# A minibinder against a bacterial DUF1398 domain-containing protein

The binder covers a mixed surface on its target, a bacterial DUF1398 domain-containing protein: a largely hydrophobic helical patch, a glutamine-rich helix end, a strand arginine and the C-terminal loop. All structures and binding outcomes here are computed predictions, not measurements.

Target sequence: MQEKVIRTMQECTDGSDHERISFPEVVMKLTQAGVERYHADLLRAEKIYYLPSGESHRVQAAQIEAVPAMVFTADGVAAAVRAIQTQQIRYREFCERIAQAGCVGYMVSLTGRRAVYYGRSGDSYVEPFPAAA

Starting binder: SREEREELKRLIREAQDLLIEAQSDYEEAERRIEEAGEDGEDAEELRRAARAFWKLMLYAFFYLQDLLEALDRAQ

This is the structural model for those sequences.
Amino acid sequence: MQEKVIRTMQECTDGSDHERISFPEVVMKLTQAGVERYHADLLRAEKIYYLPSGESHRVQAAQIEAVPAMVFTADGVAAAVRAIQTQQIRYREFCERIAQAGCVGYMVSLTGRRAVYYGRSGDSYVEPFPAAA
Amino acid sequence: SREEREELKRLIREAQDLLIEAQSDYEEAERRIEEAGEDGEDAEELRRAARAFWKLMLYAFFYLQDLLEALDRAQ
């Protein structure tokens, strides 16, 4: 895996955790770097980025404070998504709110142009990107 | 065809301009939200606009990616 691609993955994780870059910027940078998808595990405090080749790279992420709720509430995740899109909250608070709604992790697919948030039960909420046809 | 490639290049330029404008508008909305404070009436309208530009950025970006791919395949 090229070093510049790894650096992009690290910058996206670090920039999000320090609230220096927005989600659209992450999507643009990762797509241009050739990343297929990534998974964020809120409990392990990590992101794993995947290339179409099957290569993967793990980046340490910031720890959340909340213990994810036992029950997954899709409306609570959707509300947090709207709040960050309208700049009512930033990424660190976003992660706390989705955990409080029962999210334990999420996947962003750049090829599928969507985010999938999921809970302990496997219940999920899918947020398509605006460019989905 | 040559006509197809030229039309794609025109659309690519338009998509690039749209993306640049959306990014600029998004950044301006962010700045104005910080200036307006958390609970102003102007802040609510600015937040709606920020979300619209947020969506437009992603739309324009992926439209551009699709056009670039189409150009690469055109003969």
């Amino acid at each position: 895996m090229q070093e510049k691609v790894i650096r992009t993955m690290q910058e996206c994780t670090d920039g999000s955790d320090h609230e220096r870059i927005s989600f659209p910027e992450v999507v643009m940078k990762l797509t241009q770097a050739g990343v297929e998808r990534y998974h964020a595990d809120l409990l392990r405090a990590e992101k794993i980025y995947y290339l179409p080749s099957g290569e993967s790279h793990r980046v340490q992420a910031a720890q959340i404070e909340a213990v994810p709720a036992m029950v997954f509430t899709a409306d609570g995740v959707a509300a947090a998504v709207r709040a960050i899109q309208t700049q009512q909250i930033r990424y660190r608070e976003f992660c706390e709110r989705i955990a409080q709604a029962g999210c334990v992790g999420y996947m962003v697919s750049l090829t599928g142009r969507r985010a999938v948030y999921y809970g302990r039960s496997g219940d999920s909420y899918v947020e398509p990107f605006p460019a989905a046809a | 065809s040559r006509e197809e490639r030229e039309e794609l290049k025109r659309l690519i330029r338009e998509a690039q301009d749209l993306l640049i404008e959306a990014q600029s508008d998004y950044e301006e909305a962010e700045r104005r939200i910080e200036e307006a404070g958390e609970d102003g009436e102007d802040a609510e309208e600015l937040r709606r606009a920020a979300r619209a530009f947020w969506k437009l950025m992603l739309y324009a970006f992926f439209y551009l990616q699709d056009l670039l791919e189409a150009l690469d395949r055109a003969q």

Each mutant carries swaps in the binder and is compared with the incumbent, the best design so far. Swaps carry forward only when a mutant replaces the incumbent.

## Phe61 to Tyr, Phe62 to Asp

Phe61 touches target Met28, Thr31 and Gln32, and Phe62 meets target Val27, Arg113, Phe129 and Ala131. With these swaps, predicted affinity falls sharply. Tyr61 trades Gln32 for Val27, while Asp62 forms a salt bridge with Arg113 but loses its other partners. The charge pair probably cannot replace the hydrophobic packing, though either swap may contribute.

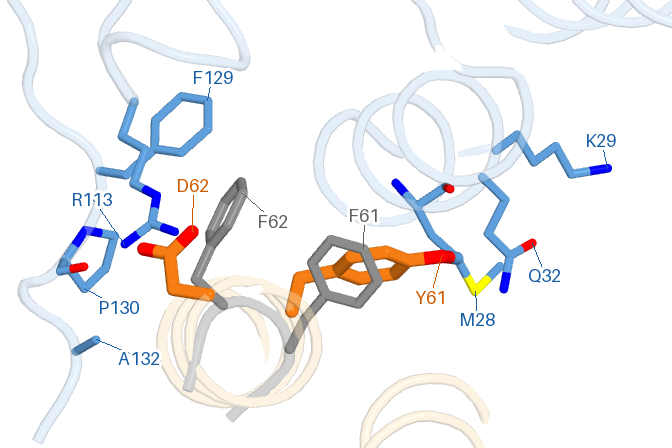
Phe61 to Tyr and Phe62 to Asp, old side chains gray and new orange, with target Met28, Gln32, Arg113 and Phe129 in blue. Here and below, any dashes link polar atoms that lie close in one sampled model; only those that persist from model to model count as bonds in the text.

## Ala50 to Ile, Trp54 to Tyr

Ala50 rests against target Gln87, and Trp54 against target Phe23, Pro24, Gln85 and Pro130. The pair is likely a setback. Ile50 finds no stable contact, Tyr54 keeps only Pro24, and the binder shifts, perhaps to accommodate the bulkier isoleucine.

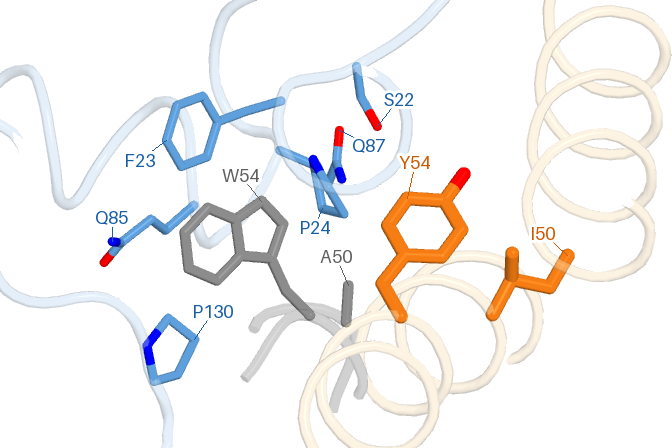
Ala50 to Ile and Trp54 to Tyr, with target Phe23, Pro24, Gln85 and Gln87.

## Arg51 to Ser, Trp54 to Tyr

Arg51 hydrogen-bonds to target Gln85 and touches Thr86, close to the target's like-charged Arg82. Replacing it along with Trp54 leaves predicted binding about the same. Ser51 keeps Thr86, and Tyr54 keeps target Phe23, Pro24 and Gln85. Tyrosine's apparent tolerance here casts suspicion on Ile50 in the previous mutant.

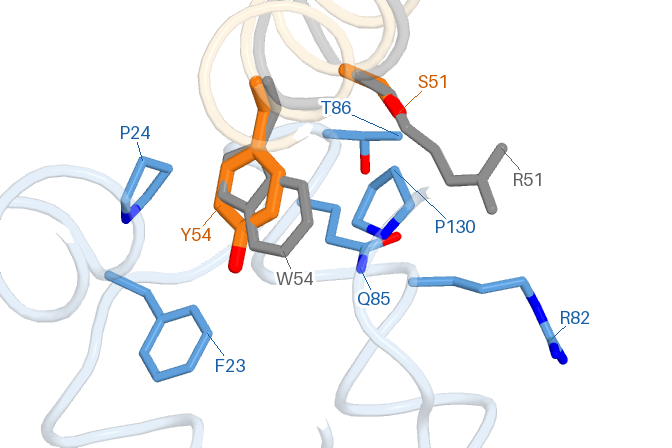
Arg51 to Ser and Trp54 to Tyr, with target Pro24, Arg82, Gln85 and Thr86.

## Tyr26 to Lys, Phe62 to Ser

Tyr26, on the first helix, touches target Gln87, while Phe62, on the second, lies among target Val27, Arg113 and Phe129. With both swaps in place, the binder is predicted to bind far worse. Lys26 only grazes the target. Ser62 retains just Arg113, adding a backbone hydrogen bond that probably cannot make up for the missing ring.

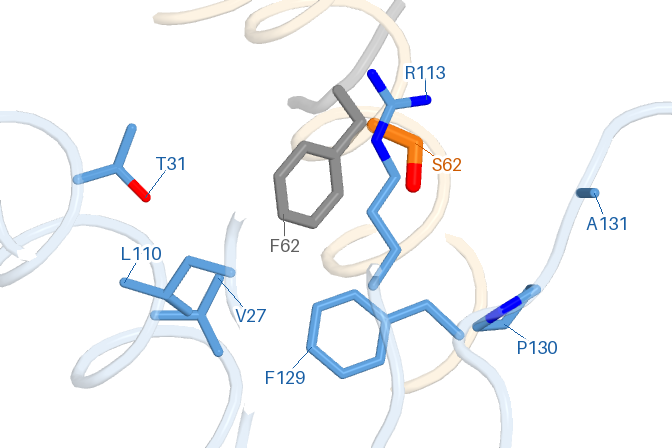
Phe62 to Ser, with target Val27, Arg113 and Phe129.

## Arg47 to Met, Phe62 to Leu

Arg47 hydrogen-bonds to the target backbone at Thr86 and Gln87 and leans on Thr86 and Gln88. With both it and the Phe62 ring replaced, modelled binding drops. Met47 keeps the packing without the hydrogen bonds, and Leu62 holds target Arg113 and Phe129 but misses Val27 and Ala131. Either loss could matter.

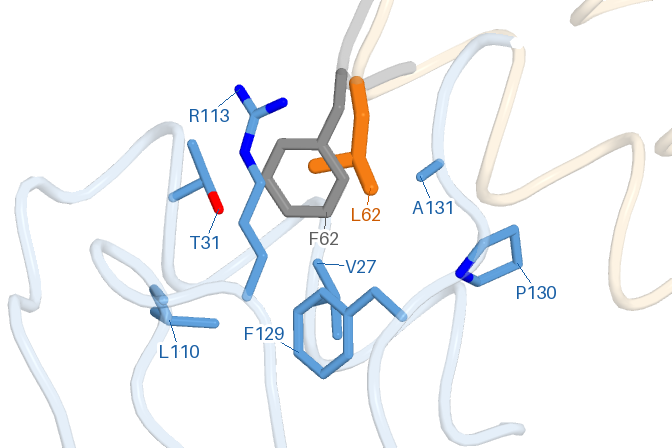
Phe62 to Leu, with target Val27, Arg113, Phe129 and Ala131.

## Leu19 to Lys, Glu30 to Met

On the first helix, Leu19 touches target Met28 and Glu30 touches target Gln87. These swaps lower predicted affinity. Met30 still reaches Gln87, though binder Ala50 no longer does. Lys19 only brushes Met28, whose nonpolar side chain probably suits leucine better.

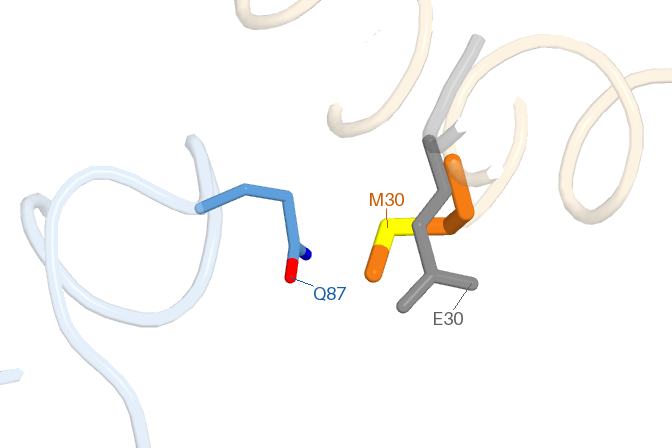
Glu30 to Met, with target Gln87.

## Leu19 to Phe, Phe62 to Leu

Leu19 and Phe62 meet the target's helical patch at Met28 and Val27 respectively. This pair is likely a large setback. Phe19 keeps Met28, Leu62 again misses Val27 and Ala131, and binder Arg47 loses its hydrogen bond to target Gln87. Leucine may be too small for position 62, although its effect is not isolated.

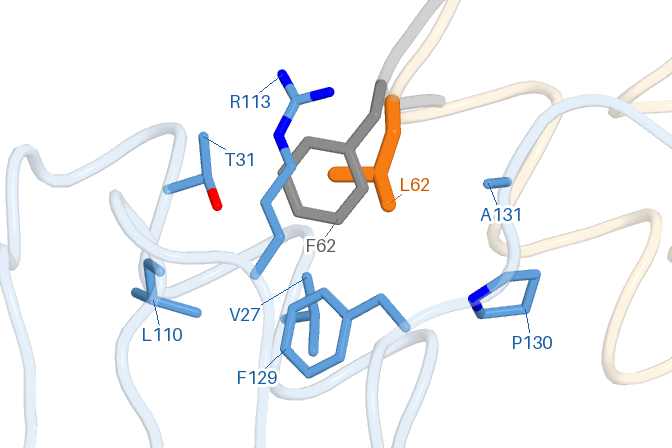
Phe62 to Leu, beside target Val27, Thr31, Arg113 and Phe129.

## Glu30 to Tyr, Phe62 to Val

Glu30 contacts target Gln87, while Phe62 spans the target's helix, strand and terminal loop. In this binder, the swaps greatly reduce predicted binding. Tyr30 keeps Gln87, but Val62 reaches only target Arg113, and the binder repositions. Shortening residue 62 may remove an anchor.

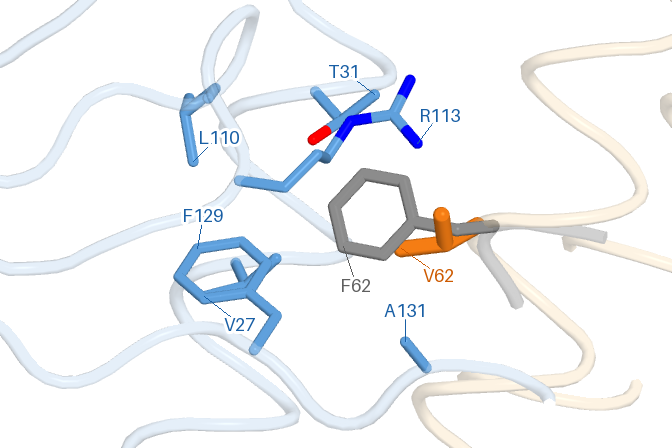
Phe62 to Val, with target Val27, Arg113 and Phe129.

## Arg47 to Glu, Phe61 to Tyr

Arg47 bonds to the target backbone, and Phe61 covers target Met28, Thr31 and Gln32. With these swaps, the binder is expected to bind far worse. Glu47 stays against target Thr86 and Gln88, but its carboxylate cannot donate arginine's hydrogen bonds. Tyr61 again loses Gln32, so both swaps may carry a cost.

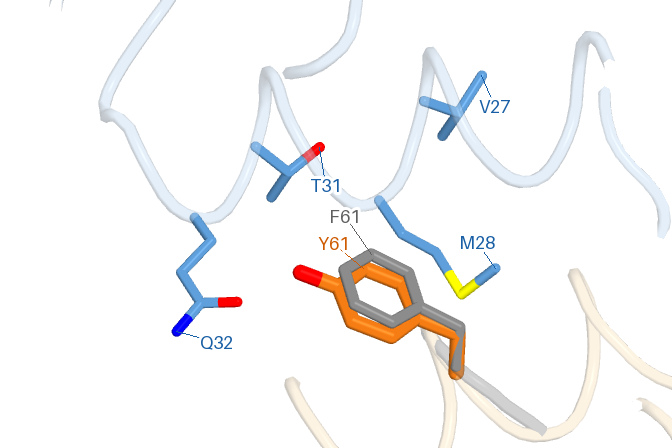
Phe61 to Tyr, with target Met28, Thr31 and Gln32.

## Leu19 to Arg, Arg51 to Lys

Leu19 sits on target Met28, and Arg51 hydrogen-bonds to target Gln85. Given these swaps, computed binding drops. Both new residues keep their packing partners, and Lys51 sheds the close approach to target Arg82 but also the Gln85 bond. That lost bond, or a charge against Met28, could be responsible.

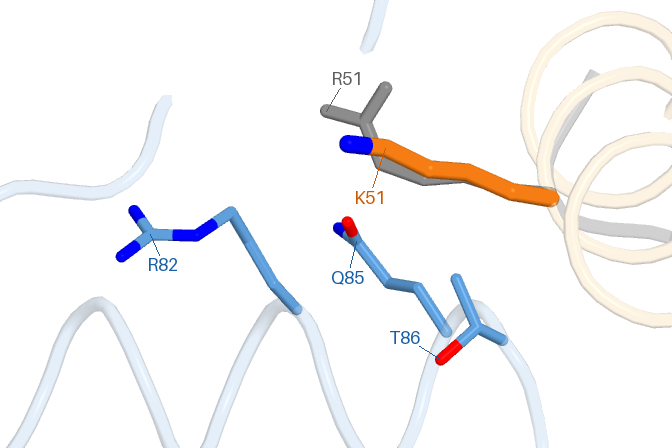
Arg51 to Lys, with target Arg82, Gln85 and Thr86.

## Trp54 to Asp, Leu58 to Ile

Trp54 covers target Phe23, Pro24, Gln85 and Pro130. One turn along, Leu58 touches target Pro24, Val27 and Pro130. Through these swaps, predicted affinity rises, and the mutant replaces the starting design as incumbent. Asp54 touches only Pro24, while Ile58 gives up Val27 and gains target Phe23 and Phe129. Isoleucine's fit against those rings may outweigh the lost tryptophan contacts, but neither swap is tested alone.

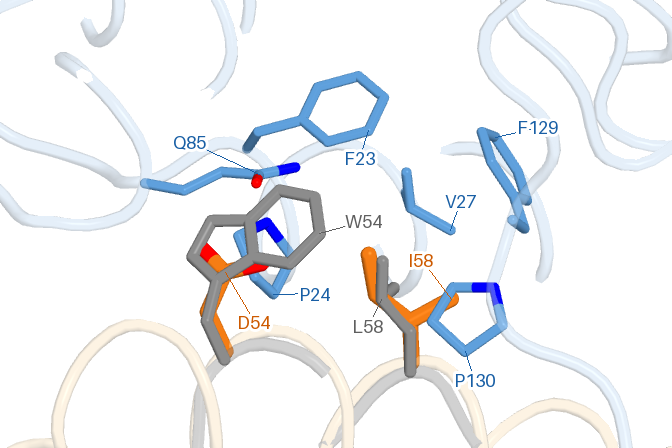
Trp54 to Asp and Leu58 to Ile, with target Phe23, Pro24, Phe129 and Pro130.

## Ala43 to Leu, Ala60 to Val

Neither alanine, both on the second helix, makes lasting contact with the target. The swaps are likely a wash. The larger side chains make none either, which probably explains the result.

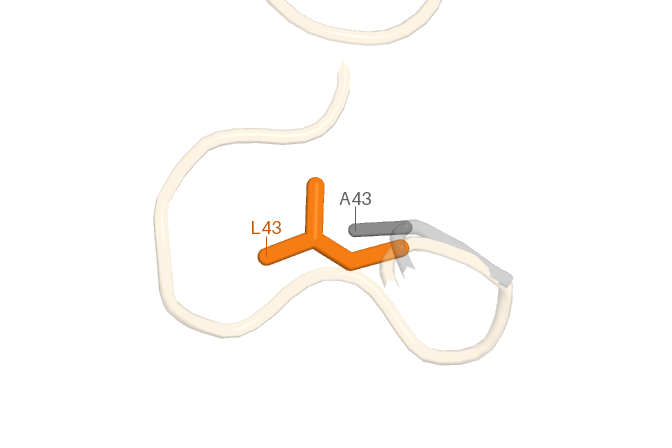
Ala43 to Leu, with no target residue near enough to show.

## Ala29 to Val, Gln65 to Val

Ala29 and Gln65 also lack stable target contacts. Swapping them does not appreciably alter predicted binding. Val29 stays off the target and Val65 merely skims target Arg113, apparently burying little extra surface.

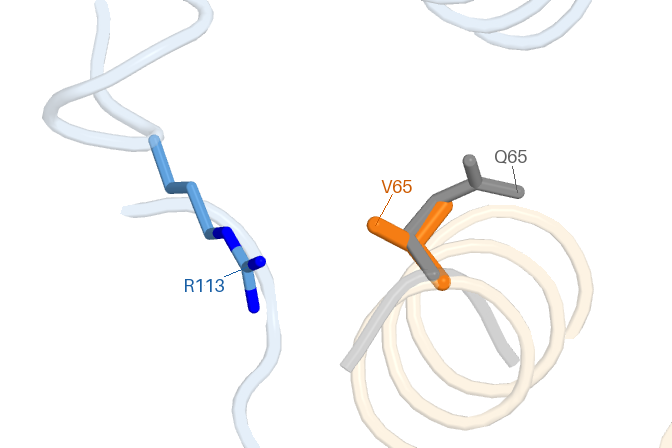
Gln65 to Val, with target Arg113.

## Ile33 to Leu, Arg51 to Tyr

Ile33 touches target Gln87. In this incumbent, Arg51 lies against target Arg82, Gln85 and Thr86 and hydrogen-bonds to Gln85. With both swaps in place, the binder is predicted to bind more weakly. The packing partners remain, but Tyr51 lacks the hydrogen bond. That is an uncertain explanation, since the Ser51 mutant loses the same bond without evident cost.

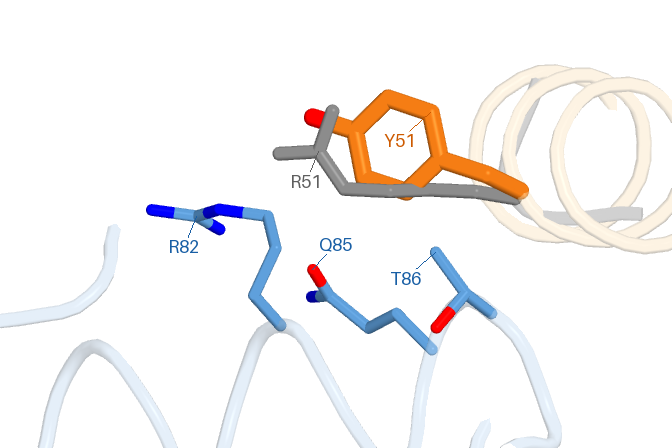
Arg51 to Tyr, with target Arg82, Gln85 and Thr86.

## Arg47 to Glu, Phe61 to Met

Arg47 now rests on target Thr86 and Gln88, and Phe61 on target Met28, Thr31 and Gln32. Predicted binding, given these swaps, drops steeply. The mutant cannot be placed reliably on the target, so contacts offer no explanation.

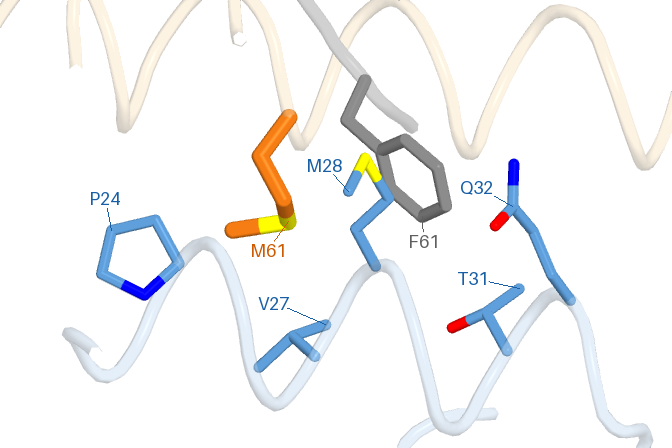
Phe61 to Met, with target Met28, Thr31 and Gln32.

## Glu30 to Asp, Met57 to Gln

Glu30 touches target Gln87, and Met57 touches target Pro24. With the binder modified this way, expected affinity falls. Both contacts persist, while binder Tyr26 gains Gln87 and binder Arg51 leaves target Arg82. The contacts give no clear cause, though polar glutamine may suit the proline ring poorly.

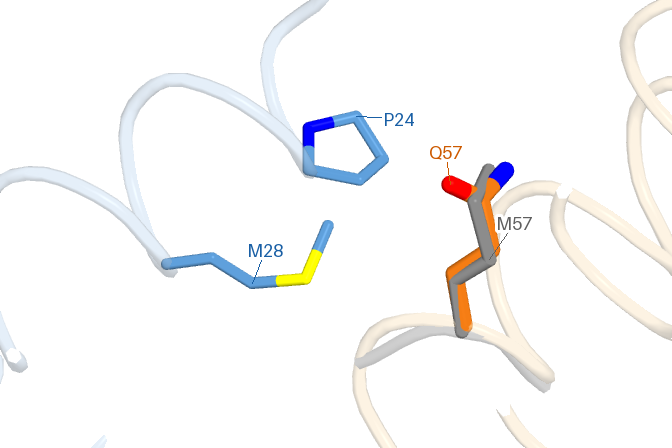
Met57 to Gln, with target Pro24 and Met28.

## Lys55 to Leu, Met57 to Ile

Lys55 lies against target Pro130, and Met57 against target Pro24. The pair is likely an improvement and is carried forward. Leu55 keeps Pro130, and Ile57 reaches target Met28 as well as Pro24. Both place branched hydrocarbon against nonpolar surface, so either could supply the gain.

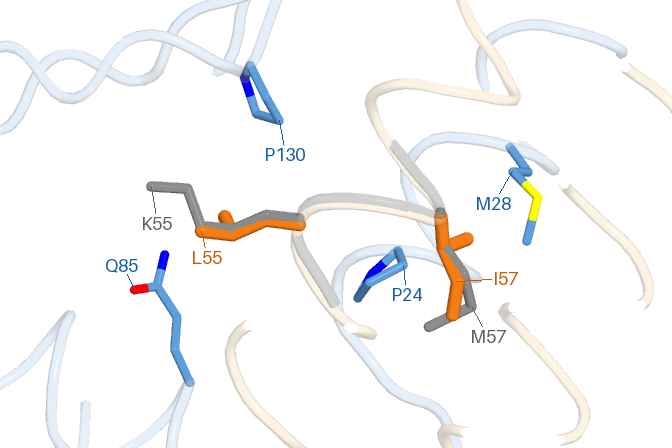
Lys55 to Leu and Met57 to Ile, with target Pro24, Met28 and Pro130.

## The design with Asp54, Leu55, Ile57 and Ile58

The best design overall combines Trp54 to Asp, Lys55 to Leu, Met57 to Ile and Leu58 to Ile. It is predicted to bind far better than the start, with a confidently modelled interface in which binder Tyr59 also touches target Pro130, Ala131 and Ala132.

Final binder: SREEREELKRLIREAQDLLIEAQSDYEEAERRIEEAGEDGEDAEELRRAARAFDLLIIYAFFYLQDLLEALDRAQ

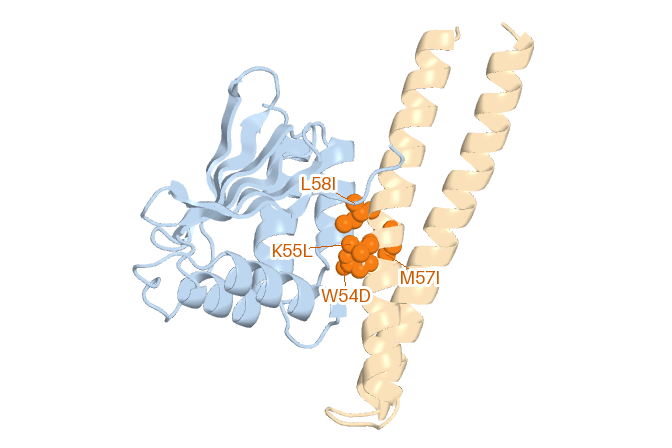
The final complex, target pale blue and binder pale orange, with side chains changed from the start as orange spheres.

## What this target wants

The predictions favor branched hydrophobic residues at binder positions 55, 57 and 58, facing target Phe23, Pro24, Met28, Phe129 and Pro130. Alongside Ile58, position 54 needs no large ring. They also favor keeping binder Leu19 and Phe61 on target Met28, and Phe62 among target Val27, Arg113 and Phe129.

At the polar edges, the favored design hydrogen-bonds through Tyr26, Arg47 and Arg51 to the target's Gln85 to Gln87 stretch. Its Asp66, never varied, forms a salt bridge with target Arg113.

The predictions discourage smaller or polar residues at binder position 62, tyrosine or methionine at 61, glutamate at 47 and positive charge at 19, although all this evidence comes from paired swaps. Hydrophobic bulk away from the interface brings no predicted gain.